# A nanobody against a bacterial phosphoribosyltransferase domain-containing protein

Target sequence: MIEIHPKEIKGSWDQGYVLDVHTISSTMIGYNEFGHPEFDTVRSPLGELVYRLKYRGERGAIPSIVEAITGFMKTSGINPDVVVPMPPSKLQRTFQPVIEVGTELAKALGITFNATSLKKSKSTPQMKDVGDFSARVATLEATFLSDRDLEGRSVLLLDDLFQSGATMNVAARTLKRQGLVKSVCALALTRTRN

Starting nanobody, numbered sequentially along the chain: QVQLQESGGGLVQAGGSLRLSCAASGHISNDYVMGWFRQAPGKEREFVGAIAWGDGSTSYADSVKDRFTISRDNAKNTVYLEMNNLKPEDTAVYYCAATLIDGAESYPFGEIDYWGQGTQVTVSS

Modelled complex:
């Protein structure tokens, strides 16, 4: 069982956690034959598994990732009714690591996996809503919709990487306000360094 | 989640210099790499250089090494490309890019999370 270093994250959820930092250190050492940067990167144990899954397609990492999640949830008293993944980004891969992990996690917990109720929505910026650049960008990227199939449920909202939390906050609010869920526990596998 | 805005492009004589800027909106973590690509008319977009946000380490394509310098200003969330001794073959649209380090090297075509709109650099002979 891999070592993790969980940390509480604050937001629009009832509980929120990240299980470890993703990257401990990284130094650019050159670029490859395709013109892409190369790095000497040291990751946390969980960060390494997430990297191998996401970028190398190594599905053999999934059992260890799920074991880390379930172990943490048991010791923390987290008992959701349903696992809900953060919706994939617009630049989608044919392989979706949060969906794959979330499916196996729900199976291990004996609960439902729901990847259909929470969706990204189209956002149209208004010219008169011009604020600072950061505020406008957050508004454009953070709009979600939820149906009511999860009404009254205790939701585990799952993501692979926690950065600022802006998108995850909006998703949690959407689940509560539109989806009428009972509670949201936000869980990210890893977080970026500051 | 991150938007990139380039500035500083324009027309310059061969042998001259330009400085491009790329301002990033939102949080740029130490897990990001930011960099520059360029695309000349009728050609594929090509790597110019990059800087790791965490430790400031840099890498450059051979064609621009010794002539171009990338730097950053953490307080302004901005990366710079200082281009010296410009040549007509440097004429291109220059794009700022940002991505997580994990994605920058791994996928056959590279996974760039965010692109700027581009700024035109034209070097007259």
């Amino acid at each position: 069982m891999i070592e993790i270093h969980p940390k509480e994250i604050k937001g629009s959820w009832d509980q929120g956690y990240v299980l470890d930092v993703h990257t401990i250190s990284s130094t650019m050492i050159g670029y490859n034959e395709f013109g892409h940067p190369e790095f000497d990167t040291v990751r946390s144990p969980l960060g390494e598994l997430v990297y191998r899954l996401k970028y190398r397609g190594e599905r053999g990492a999934i059992p260890s990732i799920v074991e880390a999640i379930t172990g943490f949830m048991k010791t923390s008293g987290i008992n959701p009714d349903v696992v809900v993944p953060m919706p994939p980004s617009k630049l989608q891969r044919t392989f979706q690591p949060v969906i794959e992990v979330g499916t196996e996690l729900a199976k291990a917990l004996g609960i439902t996996f729901n990847a259909t109720s929470l969706k990204k929505s189209k956002s149209t910026p208004q010219m008169k809503d011009v604020g600072d650049f950061s505020a406008r960008v957050a508004t454009l990227e953070a709009t979600f919709l939820s149906d009511r199939d999860l009404e009254g449920r205790s939701v585990l909202l799952l993501d692979d990487l926690f950065q600022s939390g802006a998108t995850m906050n909006v998703a949690a609010r959407t689940l509560k306000r539109q989806g009428l869920v009972k509670s949201v526990c936000a869980l990210a596998l890893t977080r970026t360094r500051n | 989640q991150v938007q990139l805005q380039e500035s500083g492009g324009g027309l310059v004589q061969a042998g001259g210099s330009l400085r491009l800027s790329c301002a990033a909106s939102g949080h740029i973590s130490n897990d990001y790499v930011m960099g520059w690509f360029r695309q000349a008319p009728g050609k594929e977009r090509e790597f110019v250089g990059a800087i790791a946000w965490g430790d400031g380490s840099t890498s450059y394509a051979d064609s621009v090494k010794d002539r171009f310098t990338i730097s950053r200003d953490n307080a302004k969330n901005t990366v710079y490309l200082e281009m010296n001794n410009l040549k007509p073959e440097d004429t291109a649209v220059y794009y700022c890019a940002a991505t997580l380090i994990d994605g920058a090297e791994s996928y056959p075509f590279g996974e760039i999370d965010y692109w700027g709109q581009g700024t035109q650099v034209t070097v007259s002979s």

All structures and outcomes here are computed predictions, untested by experiment.

## CDR1 and CDR3

The first mutant carries D31Q and P108M, and its predicted grip on the target is greatly loosened. In the starting design, D31 of CDR1 lies against target T192 and R193, forming a salt bridge with R193 and a hydrogen bond to its backbone. P108 of CDR3 has no consistent partner. The mutant cannot be placed reliably on the target. Glutamine lacks the charge for the salt bridge, a plausible cause, although P108M may also disturb its loop. The starting design remains the current lead.

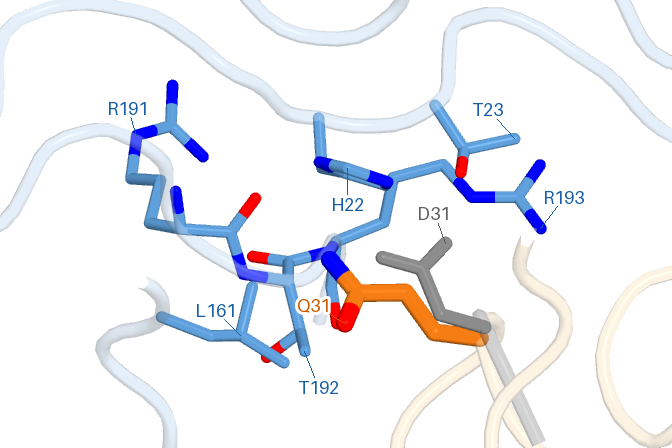
D31Q laid onto the earlier pose near target T192 and R193, with the old side chain gray, the new one orange and target residues blue. Dashes in these pictures mark polar contacts in a single prediction; the text counts only contacts that most of the models share.

## The target strand and Y55

Predicted binding after A52L and G103V is much stronger. In CDR2, A52 only grazes target M28 and F39, whereas leucine reaches strand residues S26 and T27. In CDR3, valine turns a glancing contact with target Y55 into close packing. Binder Y107 also gains contacts with target H36 and Y55, while binder Y32 and I101 lose packing on Q163 and S26, respectively. Both replacements seem to fill spare room with nonpolar bulk, though their contributions cannot be separated. This mutant becomes the current lead.

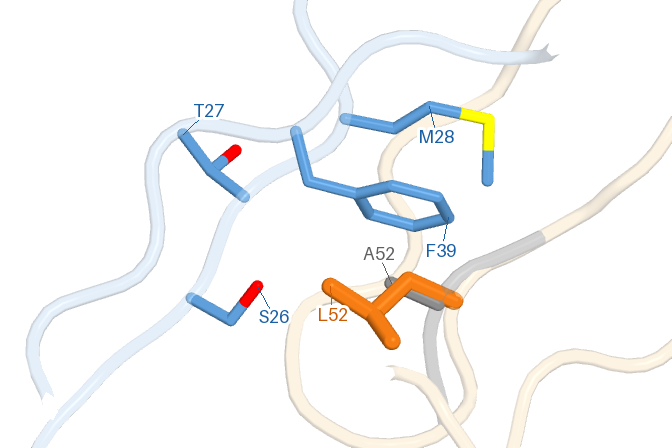
A52L beside target S26, T27, M28 and F39.

A104M with G110D, both in CDR3, gives a better predicted binder. A104 touches target F39, and the longer, flexible methionine covers P37 as well. Position 110 has no stable contact before or after. Elsewhere, binder N30 engages target N194 and binder E111 gains a salt bridge to K90, while binder Y107 loses its backbone hydrogen bond to H36. Wider nonpolar coverage is a likely benefit, but D110 could act indirectly. Both replacements are carried forward.

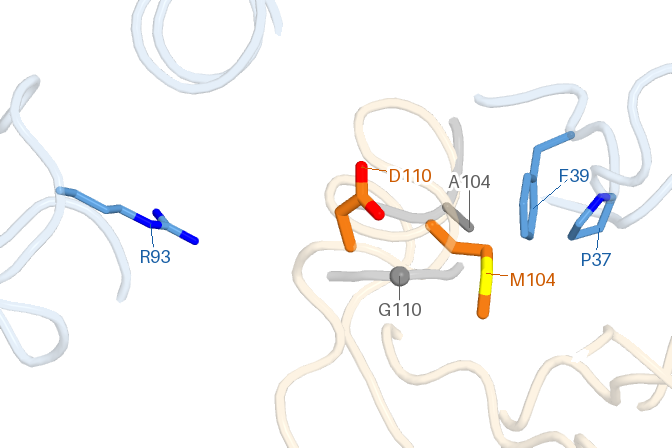
A104M and G110D with target P37, F39 and R93.

## The site around target R43

Compared with the current lead, D31S with D102G produces far looser predicted binding. D102 of CDR3 forms a salt bridge with target R43, hydrogen-bonds to H22 and rests against Y51 and Y55. Glycine removes that side chain, while serine removes the charge facing target R193. No dependable binding arrangement emerges, and either loss could be responsible.

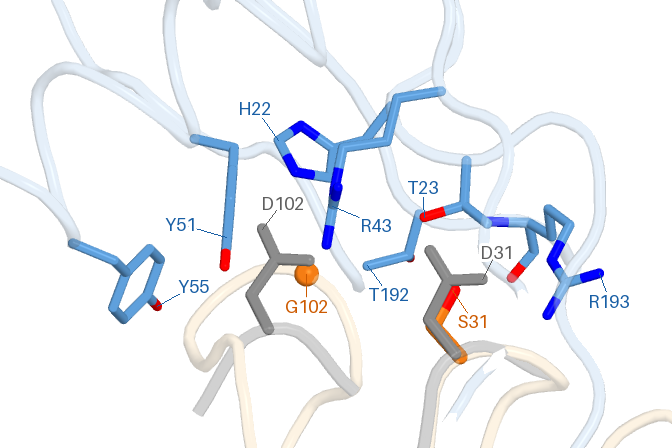
D102G and D31S laid onto the earlier pose, with target H22, R43, Y51, Y55 and R193.

Against the target, the L52F and D102N mutant is predicted to perform far worse than the current lead. Its position on the target is uncertain. Asparagine has roughly the shape of aspartate but cannot form a salt bridge with target R43, which suggests that shape alone is insufficient. Phenylalanine may also be too bulky where L52 meets target S26 and T27.

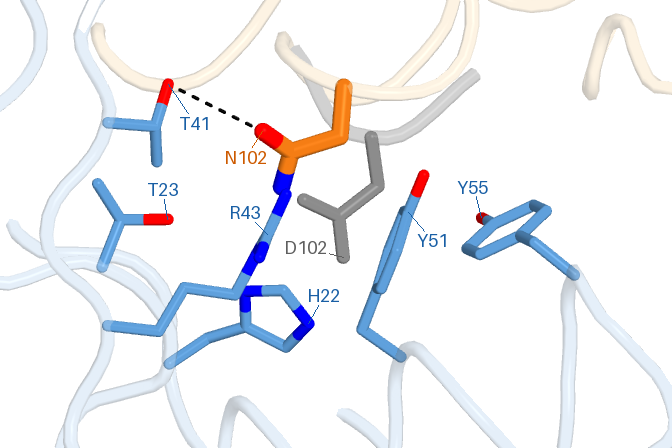
D102N among target H22, R43, Y51 and Y55.

The next mutant combines S57I and D102L, and its modelled grip is much weakened. S57 of CDR2 lies against target M28 and hydrogen-bonds to its backbone and to T27. Isoleucine has no hydroxyl for such bonds, and leucine at 102 offers no polar partner to target H22 or R43. These losses may explain why no reliable complex is found. The current lead stands.

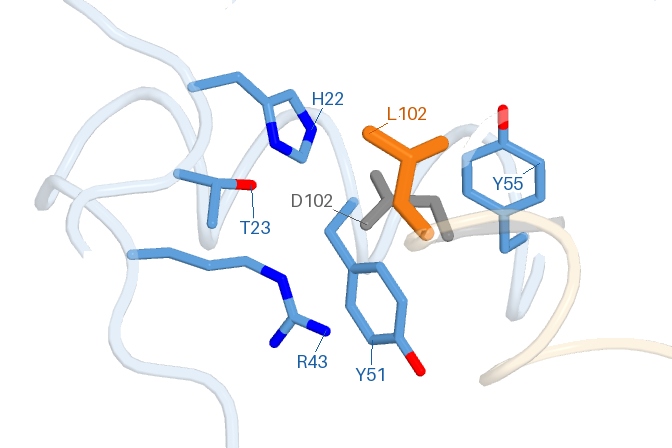
D102L beside target H22, R43, Y51 and Y55.

## Target H36 and the basic residues

Binding after I51V and F109Y is predicted to be stronger. Position 51 of CDR2 only brushes target M28 with either side chain. In CDR3, F109 lies against target H36 and P37; tyrosine gives up P37 but keeps the H36 packing and adds a hydrogen bond to it.

Binder L52 now reaches target M28, and binder Y107 moves from Y55 to H36. Binder P108 loses its contact with H36, and binder E111 its salt bridge to K90. The new hydroxyl is an attractive explanation, since it suits a histidine neighbor, but I51V may contribute. This mutant becomes the current lead.

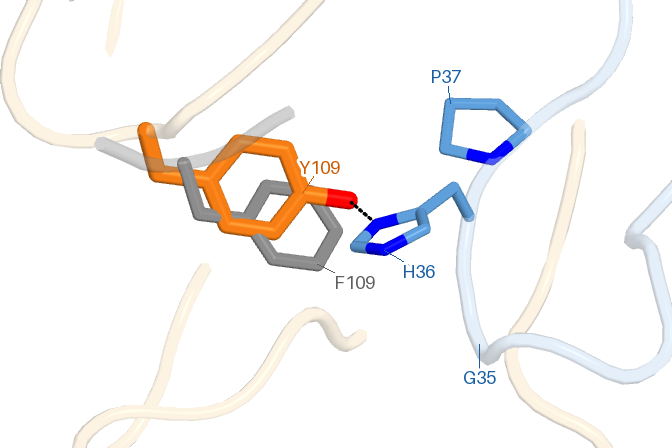
F109Y beside target G35, H36 and P37.

D31R with E111D yields a much poorer predicted binder. Arginine puts a positive charge where D31 pairs with the positive target R193. E111 of CDR3 lies against target R93 and forms a salt bridge with it; aspartate keeps the charge but may fall short. The mutant has no trustworthy placement, so repulsion and lost reach both remain inferences, and the current lead is retained.

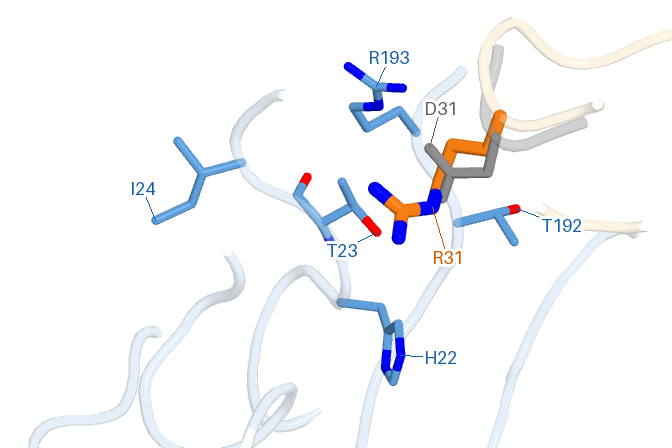
D31R laid onto the earlier pose near target T192 and R193.

## Packing around target F39

Relative to the current lead, M104F with Y107G produces much weaker computed binding. Phenylalanine covers target P37 and F39, as methionine does, but glycine loses the contact of Y107 with target H36. CDR2 suffers too: L52 loses target M28, D55 its packing on T27, and S57 its hydrogen bond to T27. Removing the tyrosine ring is the more obvious cause, though the rigid F104 could also displace its neighbors.

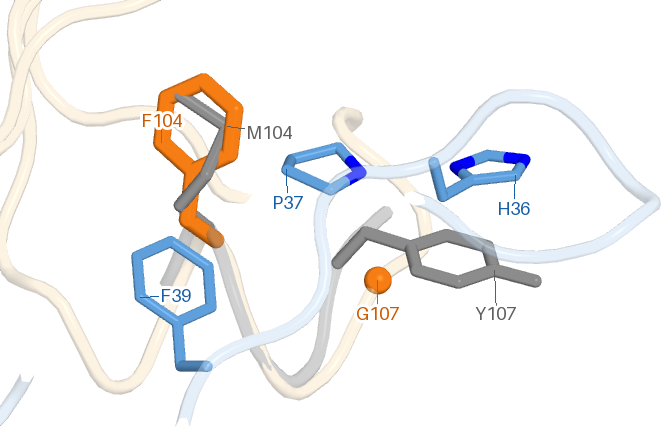
M104F and Y107G with target H36, P37 and F39.

The V33Y and L100S mutant is expected to perform far worse than the current lead. Tyrosine in CDR1 still meets target F39, as valine does. Serine in CDR3 abandons the nonpolar contact of L100 with target L161 and only skims Y55. The binder shifts on the target, and CDR1 loses the contacts of S29 and N30 with R193 and the hydrogen bond from Y32 to Q163. Crowding at 33, an empty space at 100, or both could drive this movement.

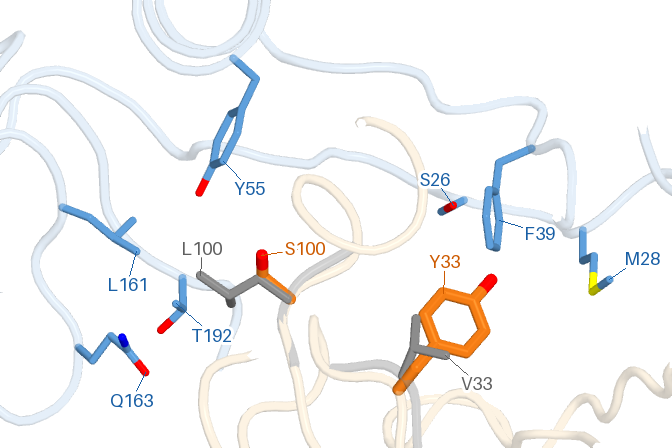
V33Y and L100S with target F39, Y55, L161 and Q163.

## The target strand from S26 to M28

CDR2 is altered by V51N and D55L, and the predicted hold on the target loosens sharply. Binder D55 rests against target T27 and makes a hydrogen bond that a leucine side chain cannot supply. V51 hardly contacts target M28, but a polar asparagine might unsettle the nanobody's own packing. No convincing complex is available to distinguish these effects.

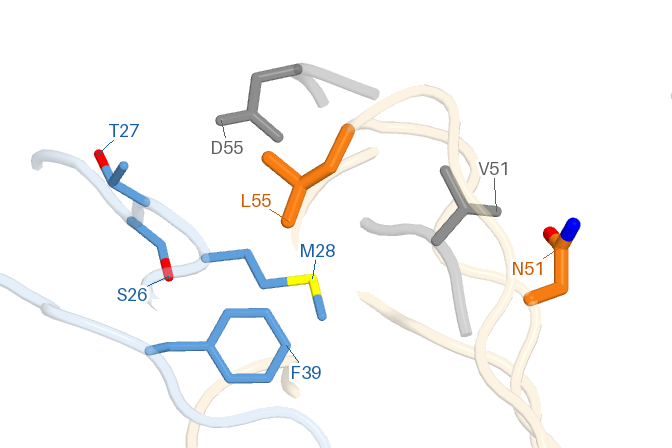
D55L and V51N near target S26, T27, M28 and F39.

Computed binding after I101S and S106W is far weaker. In the current lead, these CDR3 residues fit against separate surfaces: I101 on target S26 and F39, and S106 on target Y51 and Y55. Serine at 101 probably leaves a gap, while tryptophan at 106 may crowd the tyrosines. The mutant's placement is unresolved, and neither replacement is kept.

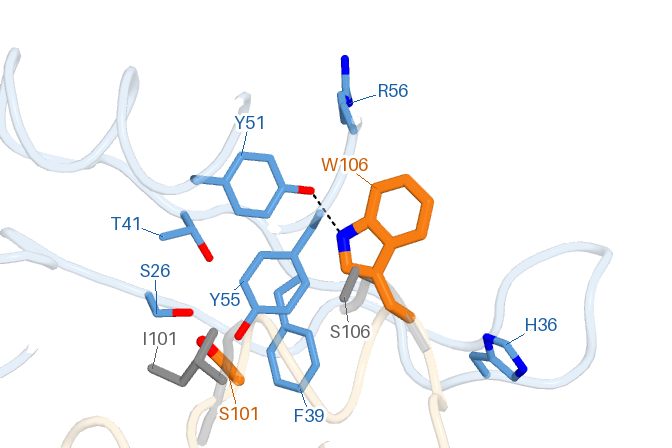
I101S and S106W with target S26, F39, Y51 and Y55.

## The surroundings of CDR3

N30D with V103R makes a worse predicted binder. Aspartate in CDR1 preserves the backbone hydrogen bond to target R193 and the packing on R193 and N194. Arginine at 103 still lies against target Y55, but unlike valine it brings a positive charge close to target K54 and K90. Binder I101 also loses target S26. Charge repulsion is the likeliest explanation, although the replacements are not tested separately.

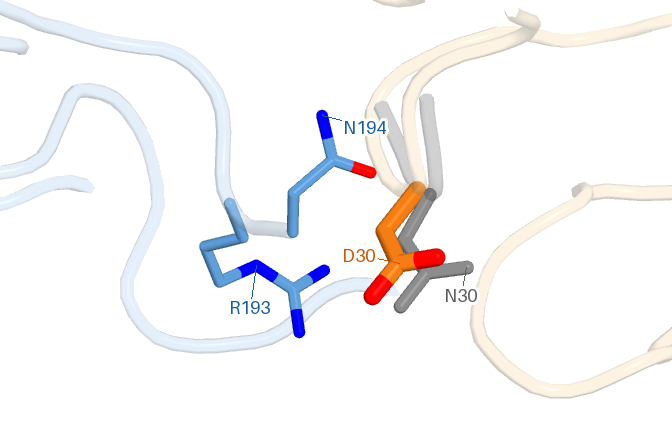
N30D beside target R193 and N194.

Set against the current lead, L100G with Y109H produces far looser modelled binding. Glycine loses the contact with target L161, and histidine keeps neither the packing nor the hydrogen bond of Y109 with target H36. Binder I101 again leaves target S26. Both new residues probably lack the reach to meet their partners. With L100S, this suggests that position 100 needs nonpolar bulk, though neither mutant isolates it.

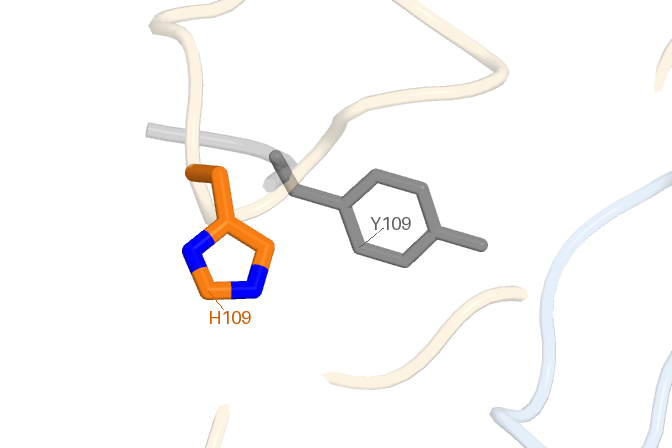
Y109H, with the old binder laid onto the new pose and no target residues drawn.

The S59H and D102H mutant is predicted to perform much worse than the current lead. S59 of CDR2 fits against target M28 and P37 and hydrogen-bonds to the backbone of G30, where a histidine ring may be too large. Histidine at 102 cannot provide the negative charge for target R43, and the binding arrangement is left uncertain. Every D102 replacement tried removes this charge and accompanies a large predicted loss, though always alongside another change.

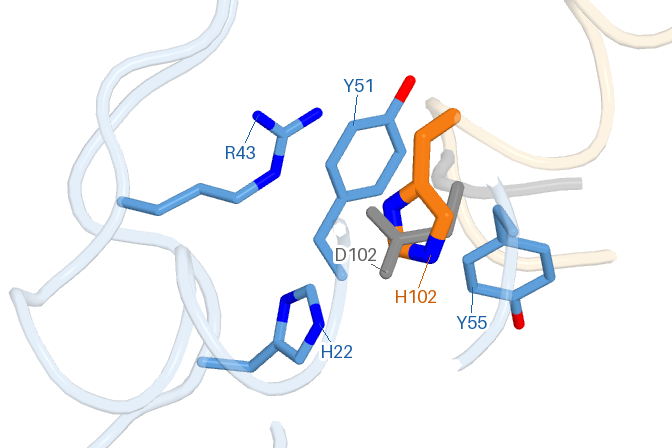
D102H among target H22, R43, Y51 and Y55.

## What the predictions favor

The best design carries I51V, A52L, G103V, A104M, F109Y and G110D. It is predicted to bind far better than the starting nanobody, and its interface is modelled with confidence.

Final sequence: QVQLQESGGGLVQAGGSLRLSCAASGHISNDYVMGWFRQAPGKEREFVGAVLWGDGSTSYADSVKDRFTISRDNAKNTVYLEMNNLKPEDTAVYYCAATLIDVMESYPYDEIDYWGQGTQVTVSS

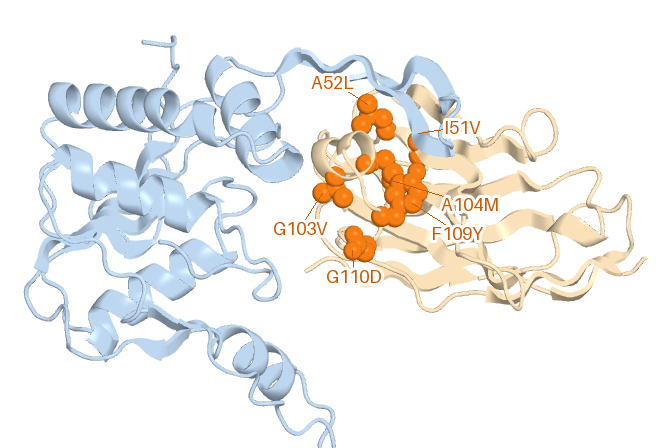
The final complex, with the target pale blue, the binder pale orange and side chains that differ from the start as orange spheres.

Because the replacements come in pairs, preferences at single positions are inferences. The predictions favor acidic binder residues facing the target's arginines: D31 at R193, D102 and E105 at R43, and E111 at R93.

They also favor moderately sized nonpolar side chains: binder L52 along target S26 to M28, L100 on L161, V33 and I101 on F39, V103 on Y55, and M104 across P37 and F39. Binder Y107 and Y109 suit target H36, with Y109 adding a hydrogen bond. Small polar residues at binder positions 55, 57 and 59 supply hydrogen bonds along the target strand from T27 to G30.

The changes to avoid, on these predictions, are removing the charge at binder 31 or 102, placing positive charge near target R193, K54 or K90, shrinking binder 100, 101, 107, 109 or 111, and putting large rings at binder 33, 52, 59 or 106.